# Fitting a minibinder to a bacterial peroxide sensor

The surface this binder covers on its target, the organic hydroperoxide resistance transcriptional regulator, is made of several helices and the strands beside them. It mixes hydrophobic patches with small polar residues and many charged ones. The binder is a 94-residue miniprotein. All structures and effects here come from computation, not experiment.

Target sequence: MTDQLALDQQLCFALYSASRSMTAVYRPKLEAMGLTYPQYLVMLALWEQREGRSVGELCAALKLDSGTLSPLLKRLEVAGLVTRNRSAVDERRVEIELTESGRALRARACGIPAEIGEAAGMSSEDIGTLYALLQRLNGALSAHTAKEN

Starting binder: GREKFDGLSAEQARRILRYFFSGKVEYYYYDLEEADEAFDAVEDILMSDDFFFFGDKKAFIESLSEEQARDLAFFLYAYYYGDDDDAFDFLLNQ

Each mutant carries replacements in the binder and is compared with the template, the best design so far.

## 1. V25Y

Problem: V25, in a loop, rests against target S66. Does V25Y help, hurt, or do neither?

Solution: Neither, by prediction, so the template stays. The tyrosine meets target G56 instead, apparently an even trade.

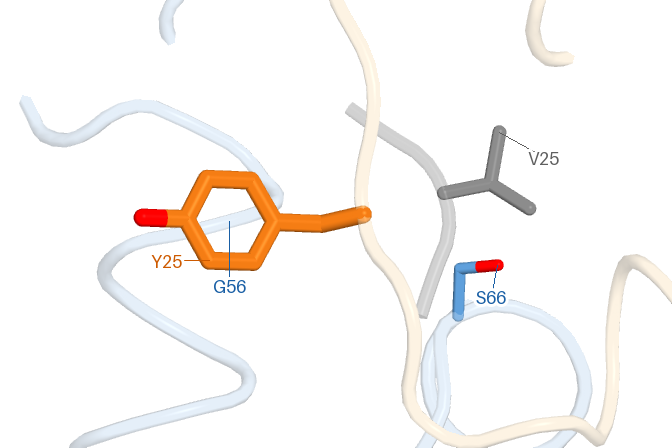
V25Y near target G56 and S66, with the old side chain gray, the new one orange and target residues blue. Here and below, any dashes link polar atoms that lie close in one sampled model; the description keeps to bonds found in a majority of the models.

## 2. D6E and V42N

Problem: D6 in helix 1 and V42 in helix 3 make no lasting target contact. Do D6E and V42N damage binding?

Solution: They don't; predicted binding is stable. Neither new side chain engages the target, which probably explains the indifference. Neither is kept.

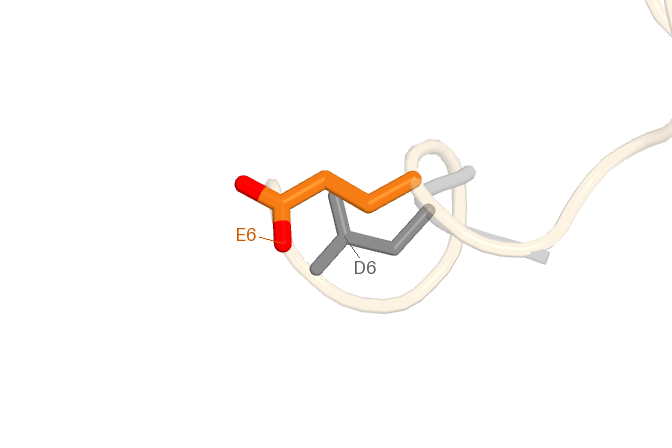
D6E, with no target residue near enough to draw.

## 3. F21I and Y80E

Problem: F21 in helix 2 lies against target D65 and G67. Y80 in helix 6 touches target V55, S66 and S70, hydrogen-bonding to the S66 backbone. Is F21I with Y80E positive, negative, or null for affinity?

Solution: Negative, the prediction says. The mutant cannot be placed reliably on the target, so contacts cannot tell us which replacement is responsible.

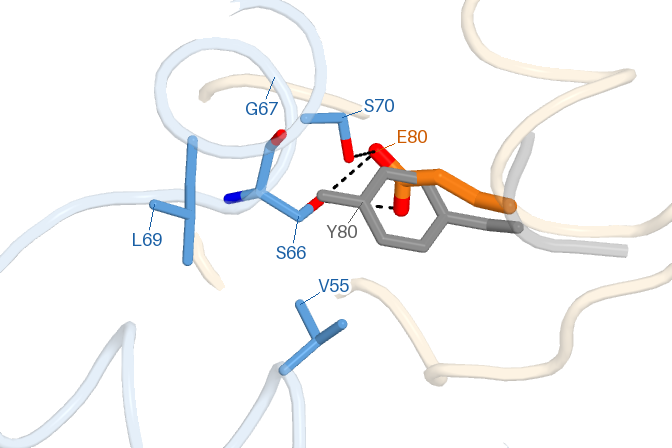
Y80E among target V55, S66, G67 and S70.

## 4. F20Y, Y28F, F52Y and L76K

Problem: F20 and Y28 form backbone hydrogen bonds with target G67 and R92, respectively. L76 touches target G67, and F52 in helix 4 nestles among target P38, L41, L64 and L72. True or false: F20Y, Y28F, F52Y and L76K together loosen binding.

Solution: True; predicted binding is far weaker, with no dependable arrangement. A hydroxyl in the hydrophobic pocket or a buried lysine could be costly, but neither is tested alone.

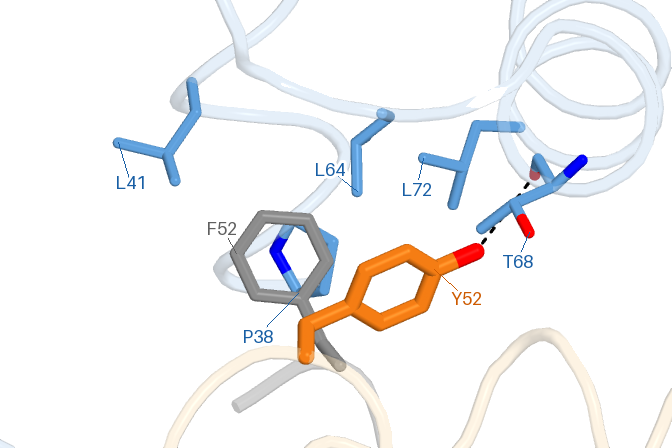
F52Y among target P38, L41, L64 and L72.

## 5. F21T and Y29R

Problem: F21 covers target D65 and G67, while loop residue Y29 leans on target R84. Would F21T with Y29R make the binder stick better?

Solution: No, modelled binding worsens and the placement is uncertain. Losing the ring of F21 or bringing positive charge toward target arginines might be responsible.

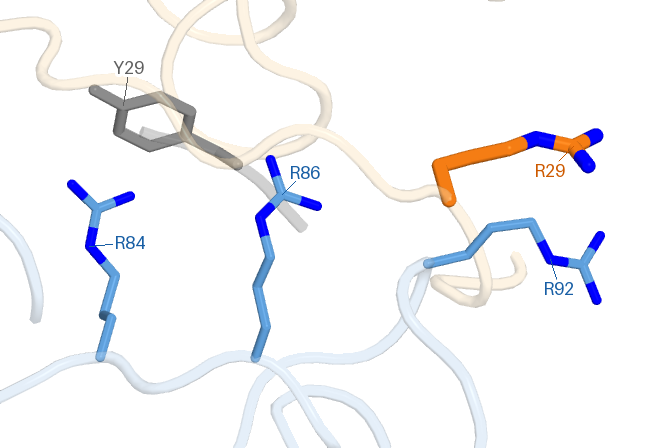
Y29R, overlaid on the template's pose, near target R84, R86 and R92.

## 6. F21V

Problem: Would F21V alone, at that same contact with target D65 and G67, leave binding unaffected?

Solution: No, binding is expected to drop, and no trustworthy complex emerges. Glycine leaves the target's backbone exposed, and a broad ring probably covers it better than a short, branched side chain.

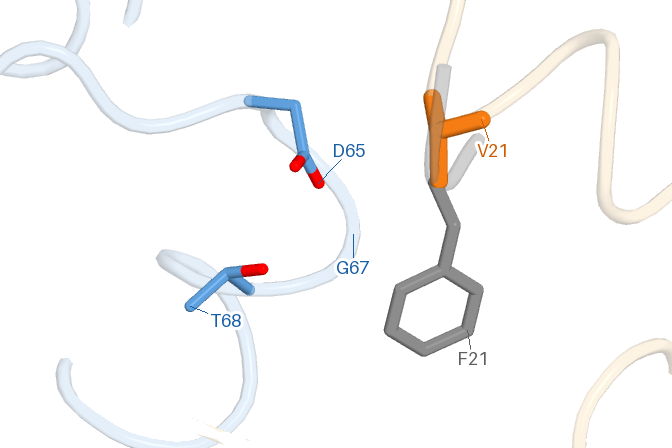
F21V beside target D65, G67 and T68.

## 7. Y80E

Problem: Y80 sits against target V55, S66 and S70. Rate Y80E alone: helpful, harmful, or neutral?

Solution: Very helpful, by prediction, and this mutant becomes the template. E80 hydrogen-bonds to target S66 and S70. A carboxylate plausibly suits these serines at the start of a helix, where negative charge is often welcome. F21I now looks like the liability in mutant 3.

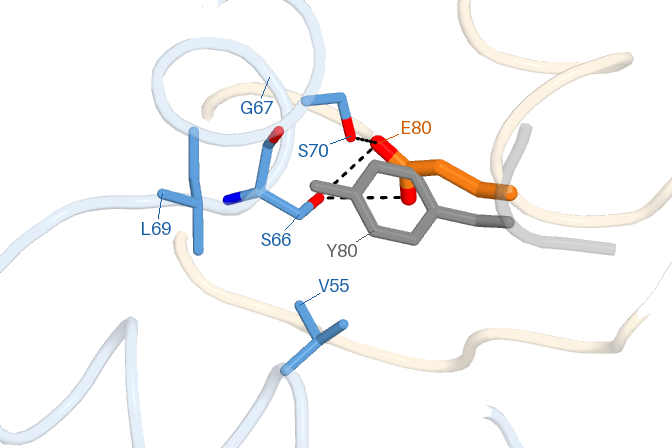
Y80E among target V55, S66, G67 and S70.

## 8. Y29D and Y79W

Problem: Y29 now contacts target N85, R86, R92 and V94. Y79 in helix 6 lies along target S70, L73, K74 and R84 and hydrogen-bonds to target E77. Do Y29D and Y79W damage binding?

Solution: They do; computed binding suffers. D29 gains a salt bridge with target R84 but loses most of the tyrosine's contacts, and W79 lacks the E77 bond. Either loss could matter.

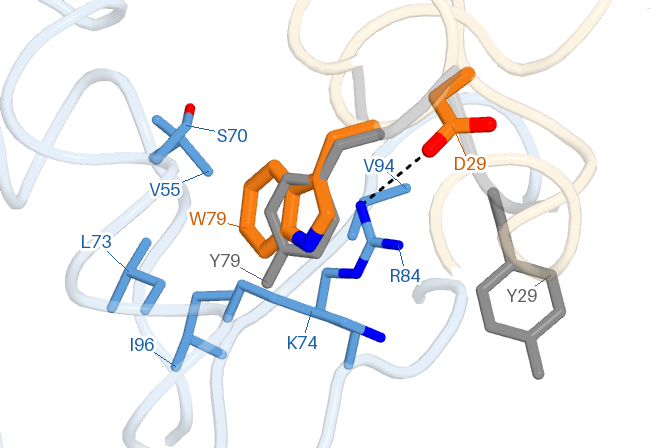
Y79W and Y29D near target S70, L73, K74, R84 and V94.

## 9. F21H, Y28E, Y29Q and F39E

Problem: F21 touches target D65 and G67, Y28 and Y29 contact the region around target R92, and F39 in helix 3 meets target P71. Are F21H, Y28E, Y29Q and F39E together positive, negative, or null for affinity?

Solution: Negative, as modelled. H21 hydrogen-bonds to target D65, E28 bonds to the target's G56 backbone, and E39 pairs with target R75, while Q29 only grazes the surface. The polar gains apparently fail to repay the lost aromatic packing.

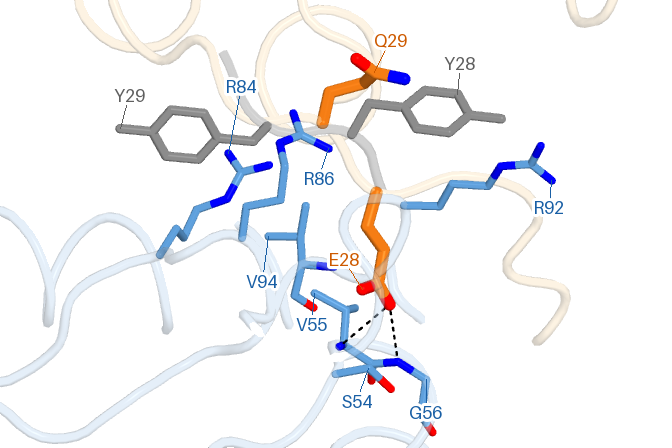
Y29Q and Y28E near target S54, V55, G56, R84 and V94.

## 10. E43D, F53L, F75Y and Y79F

Problem: E43 pairs with target R75, F53 touches target Y37, F75 covers target S70, P71 and K74, and Y79 bonds to target E77. True or false: combining E43D, F53L, F75Y and Y79F weakens binding.

Solution: True, and the predicted loss is large. D43 keeps the salt bridge, but L53 shifts to target T23, Y75 loses target S70, and F79 has no hydroxyl for E77. Conservative changes may add up, though their shares are unknown.

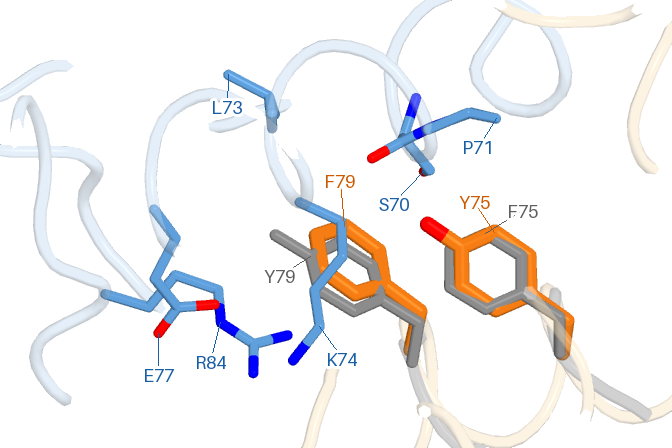
Y79F and F75Y near target S70, P71, K74, E77 and R84.

## 11. F39W and L46R

Problem: F39 and loop residue L46 both rest on target P71. Do F39W and L46R make the binder stick better?

Solution: Yes, predicted binding improves, and both enter the template. W39 spans target P71, K74 and R75, while R46 lies against R75 despite their like charges. The larger ring may supply the gain, but neither replacement is tested separately.

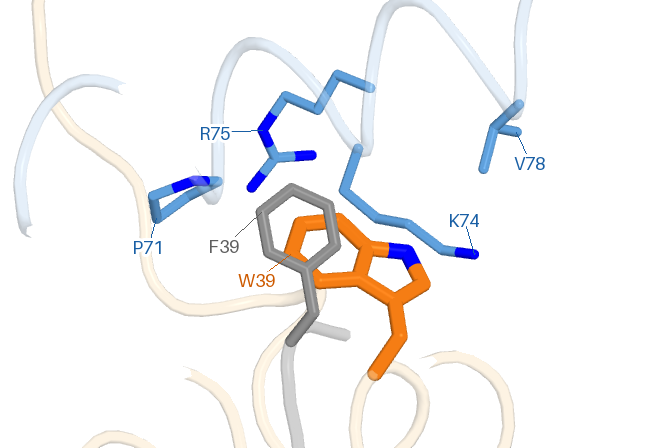
F39W near target P71, K74, R75 and V78, with the old binder overlaid on the new pose.

## 12. L32Y

Problem: Loop residue L32 touches target R84 and V94, with a backbone hydrogen bond to R84. Would L32Y leave binding unaffected?

Solution: Yes, essentially, in the prediction, so the template stands. Y32 only brushes target R84; the contacts do not explain why this costs so little.

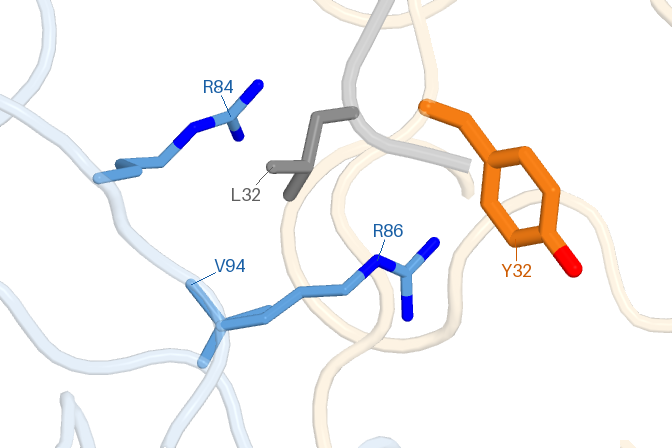
L32Y beside target R84, R86 and V94.

## 13. F21H and S22Y

Problem: F21 now covers target D65, G67 and T68, and its neighbor S22 skims D65. Does F21H with S22Y help, hurt, or do neither?

Solution: It hurts predicted binding badly. H21 hydrogen-bonds to target D65 but loses T68, and Y22 finds no stable partner. Histidine may be too small and polar here, although S22Y could contribute.

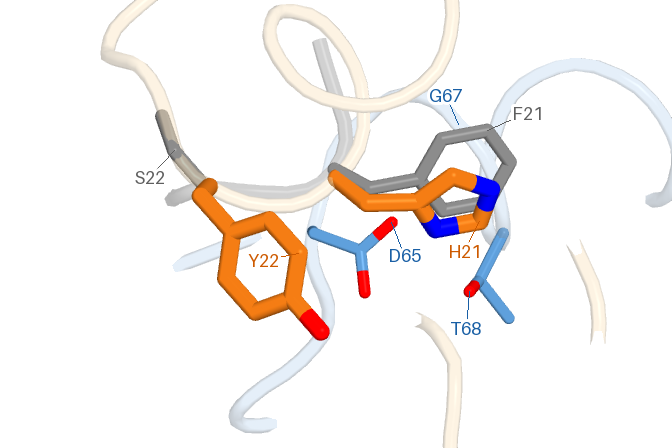
F21H and S22Y beside target D65, G67 and T68.

## 14. F21W and Y30A

Problem: F21 occupies that same patch, and loop residue Y30 makes a backbone hydrogen bond with target R86. Do F21W and Y30A damage binding?

Solution: They don't; computed binding holds steady, and the template is unchanged. W21 keeps the packing and adds a hydrogen bond to target T68, suggesting that another large ring can serve. A30 retains the backbone bond and touches target V94.

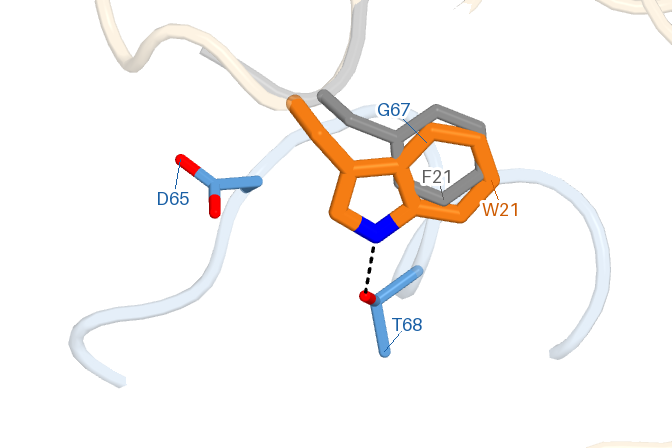
F21W beside target D65, G67 and T68.

## 15. D36E, W39L, R46Y and F53L

Problem: D36 in helix 3 pairs with target K74, W39 and R46 lean on target R75, and F53 touches target Y37 and L41. Are D36E, W39L, R46Y and F53L together positive, negative, or null for affinity?

Solution: Strongly negative, by prediction. E36 loses the salt bridge, L39 offers the same partners less surface, Y46 turns to target G67 and P71, and L53 trades target L41 for T23. F53L also appears in mutant 10, which is suggestive but not proof.

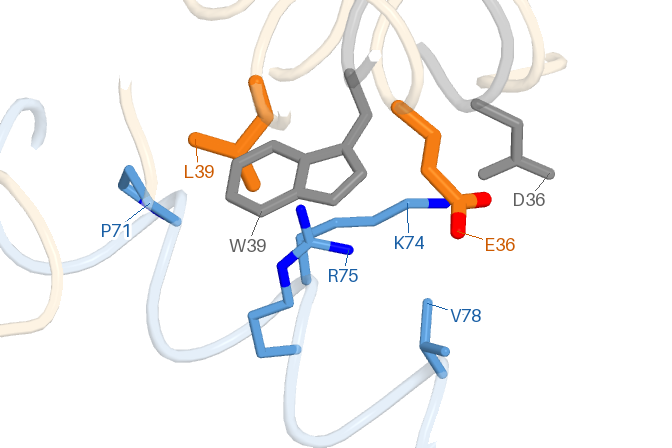
W39L and D36E near target P71, K74, R75 and V78, with the old binder overlaid on the new pose.

## 16. I45V

Problem: Loop residue I45 makes a backbone hydrogen bond with target R75. True or false: the I45V mutant binds less tightly than the template.

Solution: True, as modelled. The bond survives, so the contacts do not explain the loss. Perhaps the extra methyl group of isoleucine helps shape the loop.

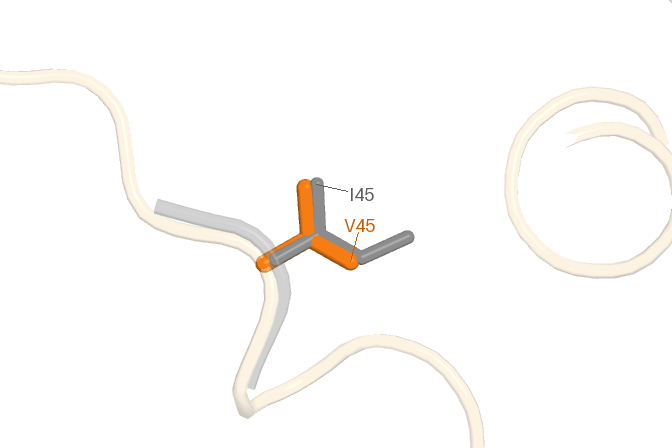
I45V, with no target residue near enough to draw.

## 17. Y29G, L32Y, D71N and F74L

Problem: Y29 and L32 both touch target R84 and V94, while D71 and F74 in the binder's helix 6 have no lasting target contact. Do Y29G, L32Y, D71N and F74L make the binder stick better?

Solution: Yes, predicted binding improves, and all four are kept. G29 lets go of the target, while Y32 settles against target R84, R86 and V94. Since L32Y alone is neutral, glycine may give the new ring room, though D71N and F74L could also contribute.

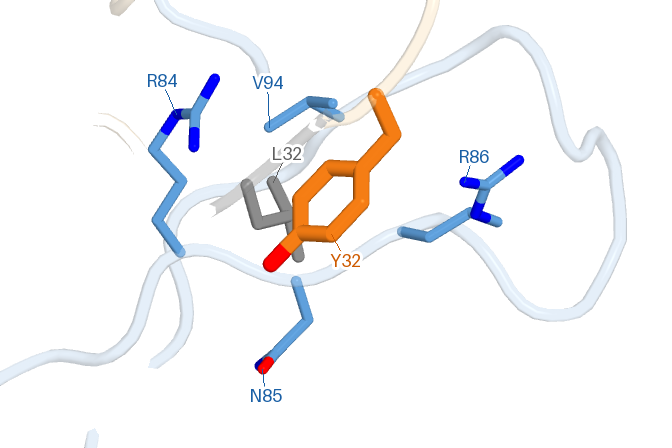
L32Y near target R84, N85, R86 and V94, with the old binder overlaid on the new pose.

## What the target asks of a binder

The best design is mutant 17, carrying Y29G, L32Y, F39W, L46R, D71N, F74L and Y80E. It is predicted to bind far better than the starting binder.

Final binder: GREKFDGLSAEQARRILRYFFSGKVEYYGYDYEEADEAWDAVEDIRMSDDFFFFGDKKAFIESLSEEQARNLALFLYAYEYGDDDDAFDFLLNQ

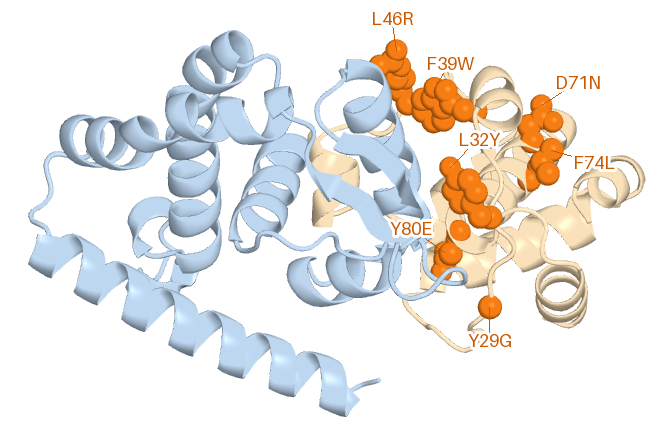
The final complex, with the target pale blue, the binder pale orange and side chains that differ from the start as orange spheres.

The predictions favor a binder that follows the chemistry of the target helix running from S66 to V78. The clearest gain comes from glutamate at binder position 80, facing the target's serines. Binder position 21 appears to need a large aromatic ring over target D65, G67 and T68: phenylalanine serves, tryptophan seems tolerated, and every mutant with something smaller fares worse.

With less certainty, because the replacements come in groups, the predictions favor tryptophan at binder position 39 across target P71, K74 and R75, alongside arginine at 46. They also favor tyrosine at binder position 32 against the target's strands, alongside glycine at 29. Binder F52 and F53 on the hydrophobic patch, and Y79 along the helix, look worth keeping. Binder D36, D50 and K57 retain salt bridges with target K74, R20 and D65, respectively, though their individual value is untested.

The predictions discourage trading aromatic packing wholesale for polar contacts, and they warn against assuming that a conservative replacement is harmless, since even I45V weakens modelled binding.